Student: The target is a bacterial YcfA family protein, with this sequence: MKAKDLIKELQKNGFELARSKGSHHIFKHSDGRRTTVPLHGGDMPTGTYKAIIKQSGIPDPEKQKGKKKGK

The starting antibody Fv, numbered sequentially along each chain, is: VH: QVQLVQSGAEVKKPGASVKLSCKASGFTSTNYNISWVRQAPGQGLEWMGEIYLKTGNANYAQKFQGRVTITADTSTSTAYMELSSLRSEDTAVYYCARRTSKRTKGRRREASFHIDSWGQGTLVTVSS VL: DIQMTQSPSSLSASVGDKVTITCHASQGIDDDLAWYQQKPGKAPKPLIYAADNLESGVPSRFSGGGSGADYTLTISSLQPEDFATYYCQQYDGPPYTFGQGTKVEIK

Computed backbone of the complex, before any changes:
Amino acid sequence: MKAKDLIKELQKNGFELARSKGSHHIFKHSDGRRTTVPLHGGDMPTGTYKAIIKQSGIPDPEKQKGKKKGK
Amino acid sequence: QVQLVQSGAEVKKPGASVKLSCKASGFTSTNYNISWVRQAPGQGLEWMGEIYLKTGNANYAQKFQGRVTITADTSTSTAYMELSSLRSEDTAVYYCARRTSKRTKGRRREASFHIDSWGQGTLVTVSS
Amino acid sequence: DIQMTQSPSSLSASVGDKVTITCHASQGIDDDLAWYQQKPGKAPKPLIYAADNLESGVPSRFSGGGSGADYTLTISSLQPEDFATYYCQQYDGPPYTFGQGTKVEIK
Repeated sequence: MKAKDLIKELQKNGFELARSKGSHHIFKHSDGRRTTVPLHGGDMPTGTYKAIIKQSGIPDPEKQKGKKKGK
Repeated sequence: QVQLVQSGAEVKKPGASVKLSCKASGFTSTNYNISWVRQAPGQGLEWMGEIYLKTGNANYAQKFQGRVTITADTSTSTAYMELSSLRSEDTAVYYCARRTSKRTKGRRREASFHIDSWGQGTLVTVSS
Repeated sequence: DIQMTQSPSSLSASVGDKVTITCHASQGIDDDLAWYQQKPGKAPKPLIYAADNLESGVPSRFSGGGSGADYTLTISSLQPEDFATYYCQQYDGPPYTFGQGTKVEIK
């Protein structure tokens, strides 16, 4: 997944950009959650992606695609 | 106009509980927190906890963990704070406050998640 | 918990004076710092958010500064209506702690 697509998912889940430090974008939620997204052109490394999903607590967009079964 | 209107003053004996309300008006979203902050006579402000209206998730300062319960009813836009096992040192004015996002000024326009509105406060007196 | 220490605890000043209040956090808080004004018998009034952003309707004589763990509130020319108690608050992480307050009194 590309960083820009993950940012859109974070924003759908109430996260907003709070700070940028170079290519690193810090996103925060009203409930006190935070995560940092490195904004680069290529696909995000799997470990970085999973850390962001864990820190943010949002539904995993890649699992949502692979698990959609008419629910 | 955004307003937070709190319930009236209470007098309690040690060991009792109190449940305060905070009704929000002028809001059309649930994307905010209601914080509870108290101030003992002549003392500073003390953050107790908050509830995120969209999910109903509450978070508490460790000092109050086990004695405070914060809840909300989104259909009436009302938050509640219940404090149990009251002691004389719990005598204070209790404020509710809205914590929400606002963008910073200038070129960056970054989000900040701070208190932007306060209720009028509710005096709770605990005396034997 | 992030502890917030304000300095001084109180000060006396005259109308027209420049007043500076400091707020020290026990760790860096990334500009997640607000200032409030409170008058006796009243709820706190928001003044500044994100370290240096004035709330709507706050006079321009108020300014905020600092970064990391050390922040300031400055009143460039004190007015009669500015005699109050001022609080800082961090909102970088819960619990969202306040400083002890600084009482600004008329000399």

Tutor: All the structures and binding effects we discuss come from computation rather than measurement.

Student: What happens in the first mutant, with HC glutamate 50 to valine and LC aspartate 30 to glutamine?

Tutor: Predicted affinity falls. In the starting design, LC Asp30 forms salt bridges with target Arg19 and Lys21, while HC Glu50 has no stable contact with the target. The mutant cannot be placed reliably, so its new contacts are unknown and either substitution could be responsible.

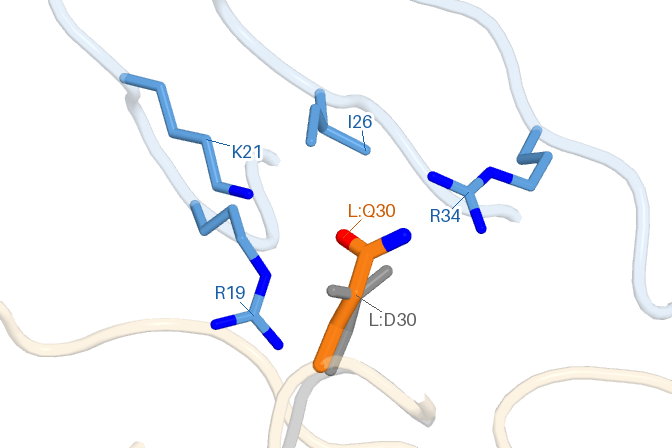
LC aspartate 30 to glutamine near target Arg19, Lys21, Ile26 and Arg34, with the old side chain gray, the new one orange and target residues blue. The close-ups each come from a single predicted structure, whose polar contacts are dashed; some don't hold up in repeat predictions, and the text doesn't count them.

Student: How about HC arginine 99 to tyrosine with HC glutamate 110 to serine?

Tutor: This pair is predicted to be damaging. In CDR-H3, HC Arg99 hydrogen bonds to the backbone of target Ser30. HC Glu110 lies against target Ala18 and Arg19 and bonds to the Ser20 backbone. Tyrosine may not reproduce arginine's bond, and serine offers less surface, but the mutant's position is too uncertain to check either idea.

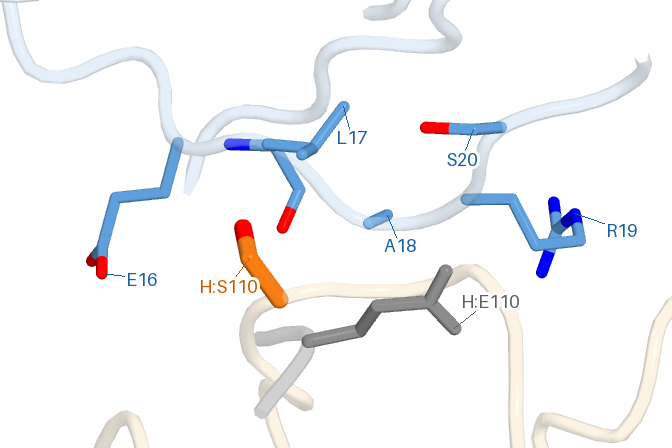
HC glutamate 110 to serine, overlaid on the earlier design's pose, beside target Glu16 through Ser20.

Student: Suppose HC arginine 99 to tyrosine is paired with HC arginine 103 to valine instead.

Tutor: Then predicted affinity falls sharply. HC Arg103 makes a salt bridge with target Glu16, which valine cannot form, and the bond to target Ser30 is again at risk. No trustworthy complex emerges, but giving up both arginines plausibly removes two separate anchors.

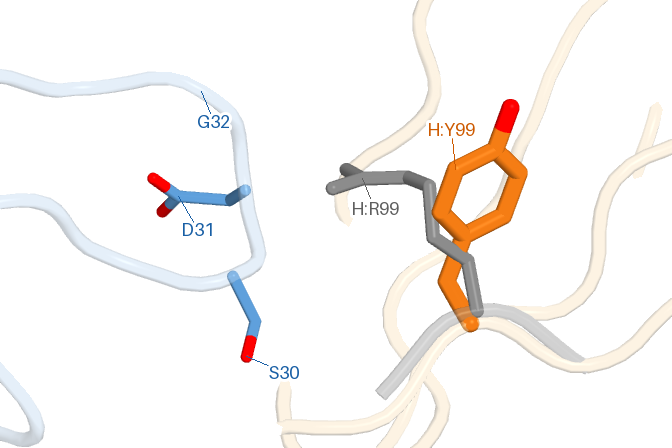
HC arginine 99 to tyrosine, overlaid on the earlier design's pose, near target Ser30, Asp31 and Gly32.

Student: What does LC aspartate 30 to histidine do on its own?

Tutor: Predicted affinity rises, making this the best design so far. The salt bridges from LC Asp30 disappear, and the histidine ring settles against target Ile26. Neighboring LC Asp31 now lies against target Arg19, although HC Ser101 loses its hydrogen bond to target Glu16. The ring probably covers a hydrophobic spot while the neighboring acid attends to the arginine. Lost charge at LC position 30 is therefore unlikely to explain the first mutant by itself.

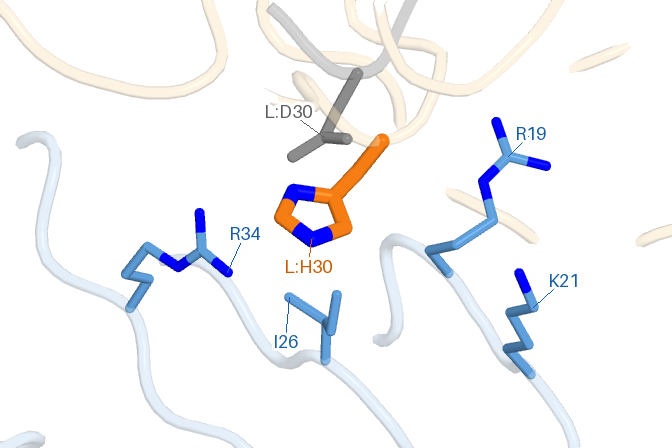
LC aspartate 30 to histidine, with target Arg19, Lys21, Ile26 and Arg34.

Student: Building on that, what about HC arginine 109 to histidine and LC aspartate 92 to threonine?

Tutor: They are predicted to be severely damaging. HC Arg109 has no lasting contact, but LC Asp92 in CDR-L3 forms salt bridges with both Lys28 and Arg34 of the target. Neutral threonine cannot balance those charges. That makes it the likelier cause, though the substitutions come together and the mutant has no dependable placement.

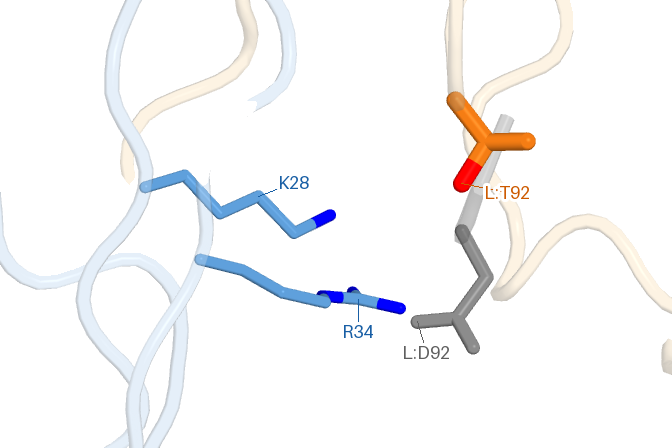
LC aspartate 92 to threonine, beside target Lys28 and Arg34.

Student: Next is HC asparagine 33 to serine with HC tyrosine 52 to valine.

Tutor: There is a large fall in predicted affinity. HC Asn33 hydrogen bonds to the backbone of target Ser30, and HC Tyr52 spreads across target His29, Ser30 and Asp31. Both replacements are smaller, so they may leave this turn of the target poorly held. Where the mutant would sit is unclear.

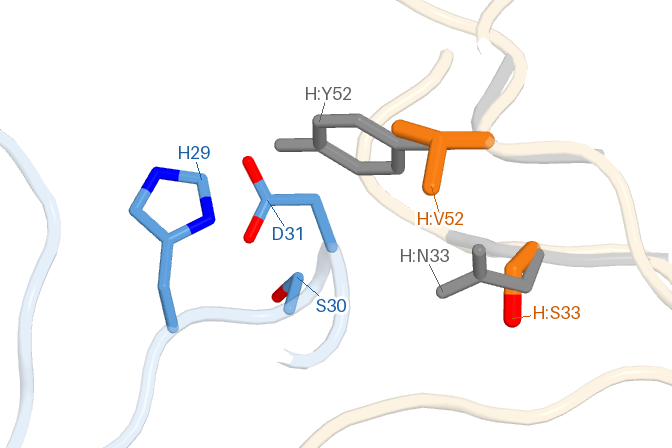
HC tyrosine 52 to valine and HC asparagine 33 to serine, overlaid on the earlier design's pose, with target His29, Ser30 and Asp31.

Student: And HC serine 101 to asparagine with HC arginine 109 to tryptophan?

Tutor: Predicted affinity falls. HC Asn101 makes a hydrogen bond to target Glu16, which the serine only grazes, and HC Trp109 brushes target Leu17. However, HC Glu110 loses its packing against target Arg19 and its bond to the Ser20 backbone, and LC Asp92 loses its salt bridge with target Lys28. One new bond apparently does not repay those losses elsewhere.

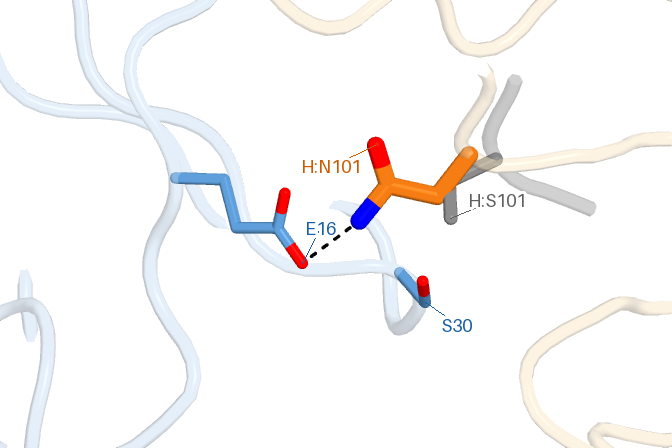
HC serine 101 to asparagine, near target Glu16 and Ser30.

Student: What if we combine HC arginine 99 to glutamate with LC aspartate 31 to lysine?

Tutor: That combination is predicted to be highly damaging. Glutamate cannot donate the hydrogen bond that HC Arg99 gives the target Ser30 backbone. LC Asp31 by now has a salt bridge with target Arg19, which a lysine would be expected to repel. Either charge reversal could hurt, and no reliable model of the complex distinguishes them.

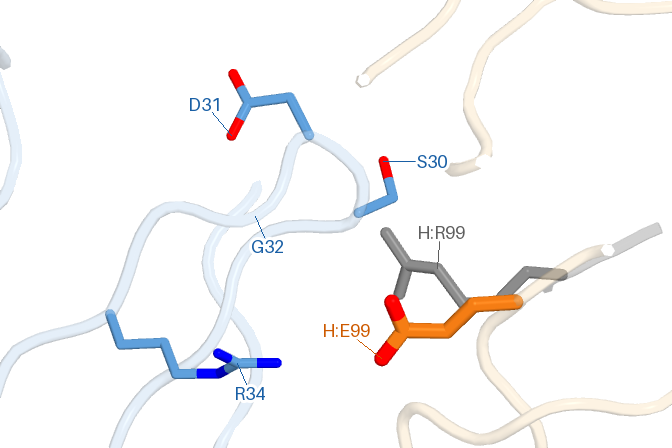
HC arginine 99 to glutamate, near target Ser30, Asp31, Gly32 and Arg34.

Student: How does HC glutamate 110 to phenylalanine fare?

Tutor: It is predicted to be advantageous, and joins LC His30 in the best design so far. The glutamate's salt bridge with target Arg19 and bond to the Ser20 backbone go, but the ring lies along the whole target stretch from Leu17 to Ser20. HC Ser101 regains its bond to target Glu16, and HC Arg108 gains one to target Ser20. This strand seems to reward broad coverage more than charge pairing here, perhaps because exposed salt bridges compete with water.

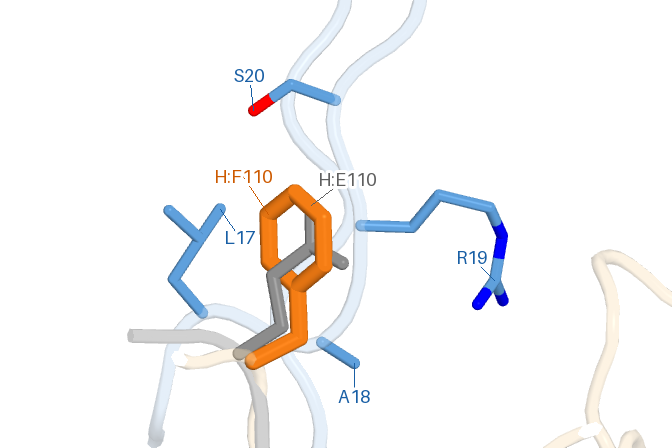
HC glutamate 110 to phenylalanine, against target Leu17, Ala18, Arg19 and Ser20.

Student: Now take HC asparagine 57 to arginine and HC alanine 111 to valine.

Tutor: Predicted affinity rises, and both are carried forward. HC Asn57 has no stable contact, whereas the arginine reaches target Asp31 and forms a salt bridge, despite approaching the positive target Arg33. HC Asn59 also gains a bond to the backbone of target Asp31. Like the alanine, HC Val111 rests on target Glu16 and bonds backbone to backbone with target Leu17. HC Ser101 and Arg103 lose their links to target Glu16. The added hold on the target's turn may explain the gain, but valine's extra bulk could contribute too.

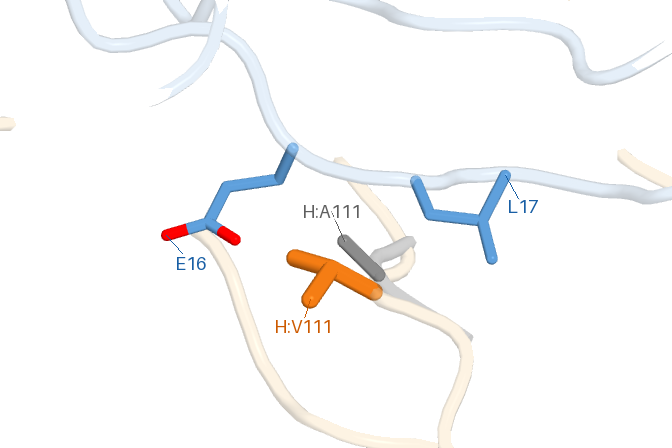
HC alanine 111 to valine, beside target Glu16 and Leu17.

Student: What about HC phenylalanine 113 to glutamate?

Tutor: Predicted affinity falls steeply. HC Phe113 nestles among target Glu16, Lys28, His29 and Ser30. Glutamate removes that flat hydrophobic surface and would bring a negative charge near target Glu16. The mutant's binding position is unresolved, but this single substitution shows how much the prediction depends on the ring.

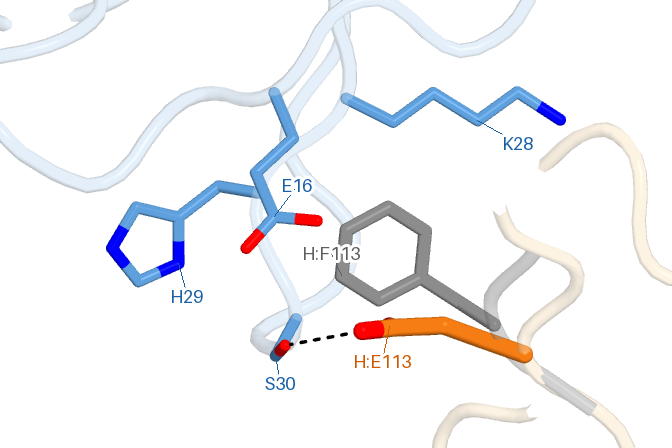
HC phenylalanine 113 to glutamate, among target Glu16, Lys28, His29 and Ser30.

Student: What does HC asparagine 33 to serine do by itself?

Tutor: It is predicted to be tolerated, with essentially no change, so the asparagine stays. Serine makes the same hydrogen bond to the target Ser30 backbone. This points to HC tyrosine 52 to valine as the main problem in the earlier pair, although the surrounding design has changed since.

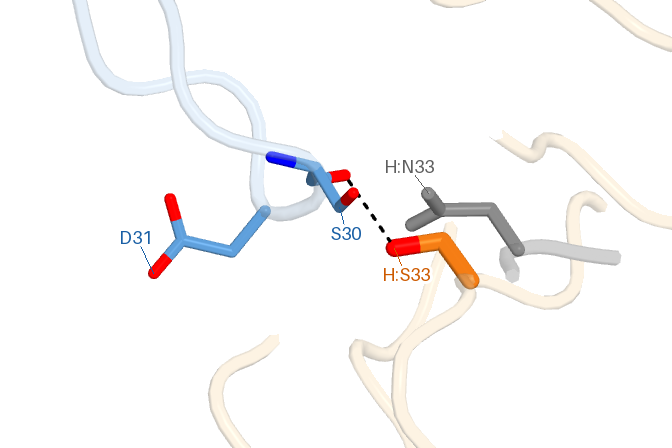
HC asparagine 33 to serine, next to target Ser30 and Asp31.

Student: And HC threonine 104 to isoleucine with HC arginine 108 to proline?

Tutor: The pair is predicted to be advantageous and gives a new best design so far. HC Ile104 just reaches target Arg19, where threonine has no lasting contact, and HC Pro108 gives up arginine's faint contact with target Ser20. HC Arg103 recovers its salt bridge with target Glu16. The substituted residues' own contacts explain little. Proline may restrict the long CDR-H3 loop to a useful shape, but neither substitution is isolated.

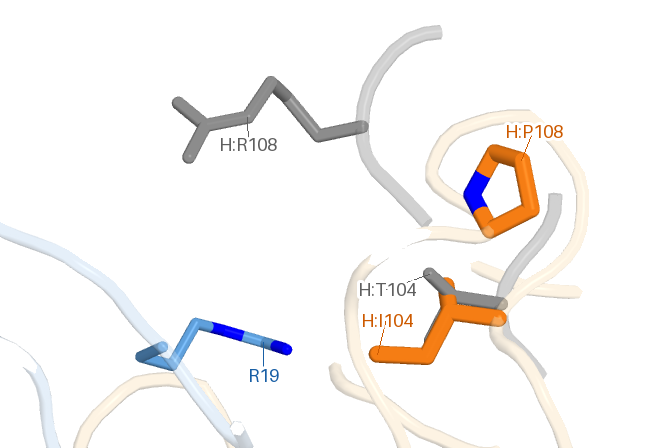
HC arginine 108 to proline and HC threonine 104 to isoleucine near target Arg19, with the old binder overlaid on the new pose.

Student: What follows from HC arginine 109 to glycine and HC phenylalanine 110 to glutamate?

Tutor: Predicted affinity falls. HC Arg109 lightly touches target Leu17, Ser20 and His25, and glycine keeps only the first. HC Glu110 bonds to the target Ser20 backbone but packs only from Leu17 to Arg19, and HC Arg103 loses its salt bridge with target Glu16. This fits the earlier preference for phenylalanine, though glycine may also loosen the loop.

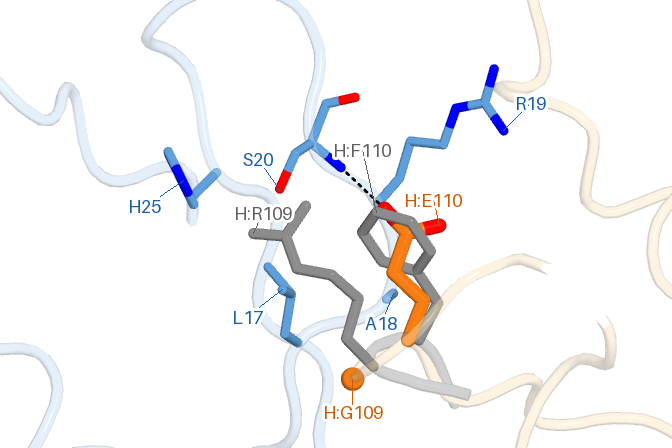
HC phenylalanine 110 to glutamate and HC arginine 109 to glycine, with target Leu17 through Ser20 and His25.

Student: How about HC arginine 99 to glutamate with HC phenylalanine 110 to tyrosine?

Tutor: Together they are predicted to be very damaging. HC Tyr110 keeps the ring's packing and adds a hydrogen bond to target Ser20, but HC Glu99 loses the bond to the target Ser30 backbone. HC Asn31 also lets go of target Ser30, and LC Asp92 of target Lys28. The glutamate is the stronger suspect, since every mutant replacing HC Arg99 fares worse, though always alongside another substitution.

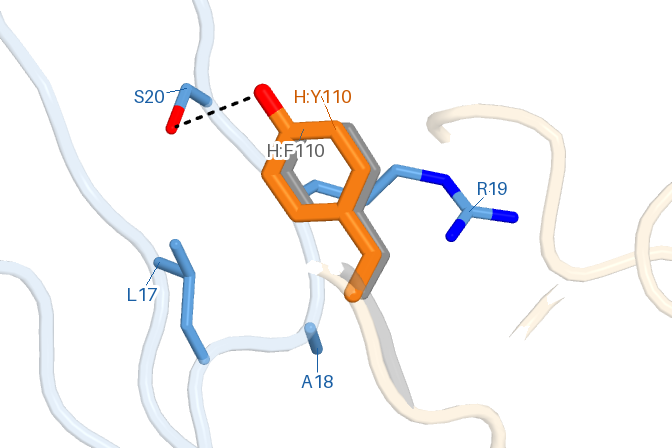
HC phenylalanine 110 to tyrosine, along target Leu17, Ala18, Arg19 and Ser20.

Student: What happens with HC alanine 58 to arginine and LC glycine 93 to tyrosine?

Tutor: Predicted affinity holds about level, and neither is kept. HC position 58 makes no stable contact with either side chain. LC Tyr93 leans on target Arg34, a contact glycine lacks, but it brings no evident net benefit.

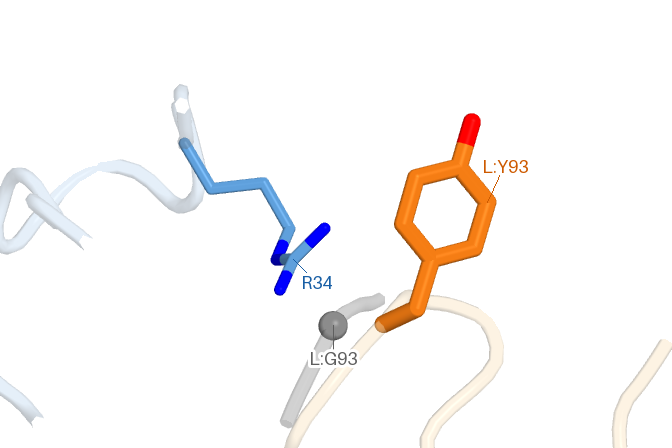
LC glycine 93 to tyrosine, beside target Arg34.

Student: Which design is best overall?

Tutor: The one carrying LC His30 and HC Arg57, Ile104, Pro108, Phe110 and Val111. Its predicted affinity is far above the starting design's, though confidence in its modelled interface is only moderate. Its sequence is: VH: QVQLVQSGAEVKKPGASVKLSCKASGFTSTNYNISWVRQAPGQGLEWMGEIYLKTGRANYAQKFQGRVTITADTSTSTAYMELSSLRSEDTAVYYCARRTSKRIKGRPRFVSFHIDSWGQGTLVTVSS VL: DIQMTQSPSSLSASVGDKVTITCHASQGIHDDLAWYQQKPGKAPKPLIYAADNLESGVPSRFSGGGSGADYTLTISSLQPEDFATYYCQQYDGPPYTFGQGTKVEIK

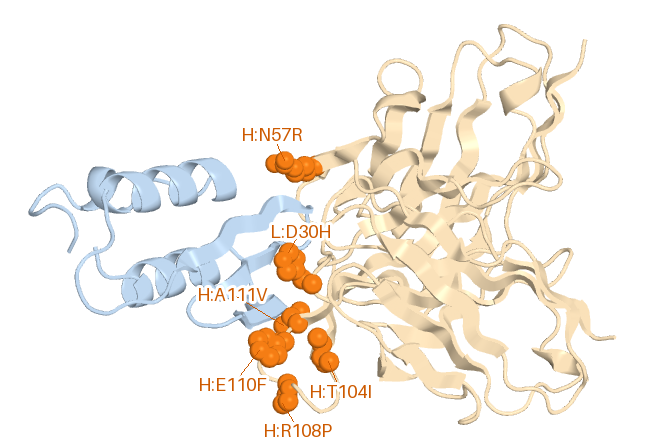
The whole final complex, with the target pale blue, the binder pale orange and side chains that differ from the start as orange spheres.

Student: So what does this target want from a binder?

Tutor: The predictions favor aromatic rings over its exposed surfaces: HC Phe110 along target Leu17 to Ser20, HC Phe113 between target Glu16 and Lys28 to Ser30, LC His30 on target Ile26, and probably HC Tyr52 over the target's His29 to Asp31 turn. They also favor hydrogen bond donors for the target Ser30 backbone, with arginine at HC position 99 and either asparagine or serine at HC position 33.

Around these, the favored design places LC Asp31 by target Arg19, LC Asp32 and Asp92 by target Lys28, with the latter also reaching Arg34, and HC Arg103 by target Glu16. HC Arg57 lies against target Asp31, although their salt bridge is absent from the final model, and HC Val111 pairs with the target Leu17 backbone.

The predictions argue against acids at HC positions 110 and 113 and, less directly, against replacing HC Arg99, shrinking HC Tyr52 or removing the negative charge at LC positions 31 and 92. A new contact is worth little if established ones are lost with it.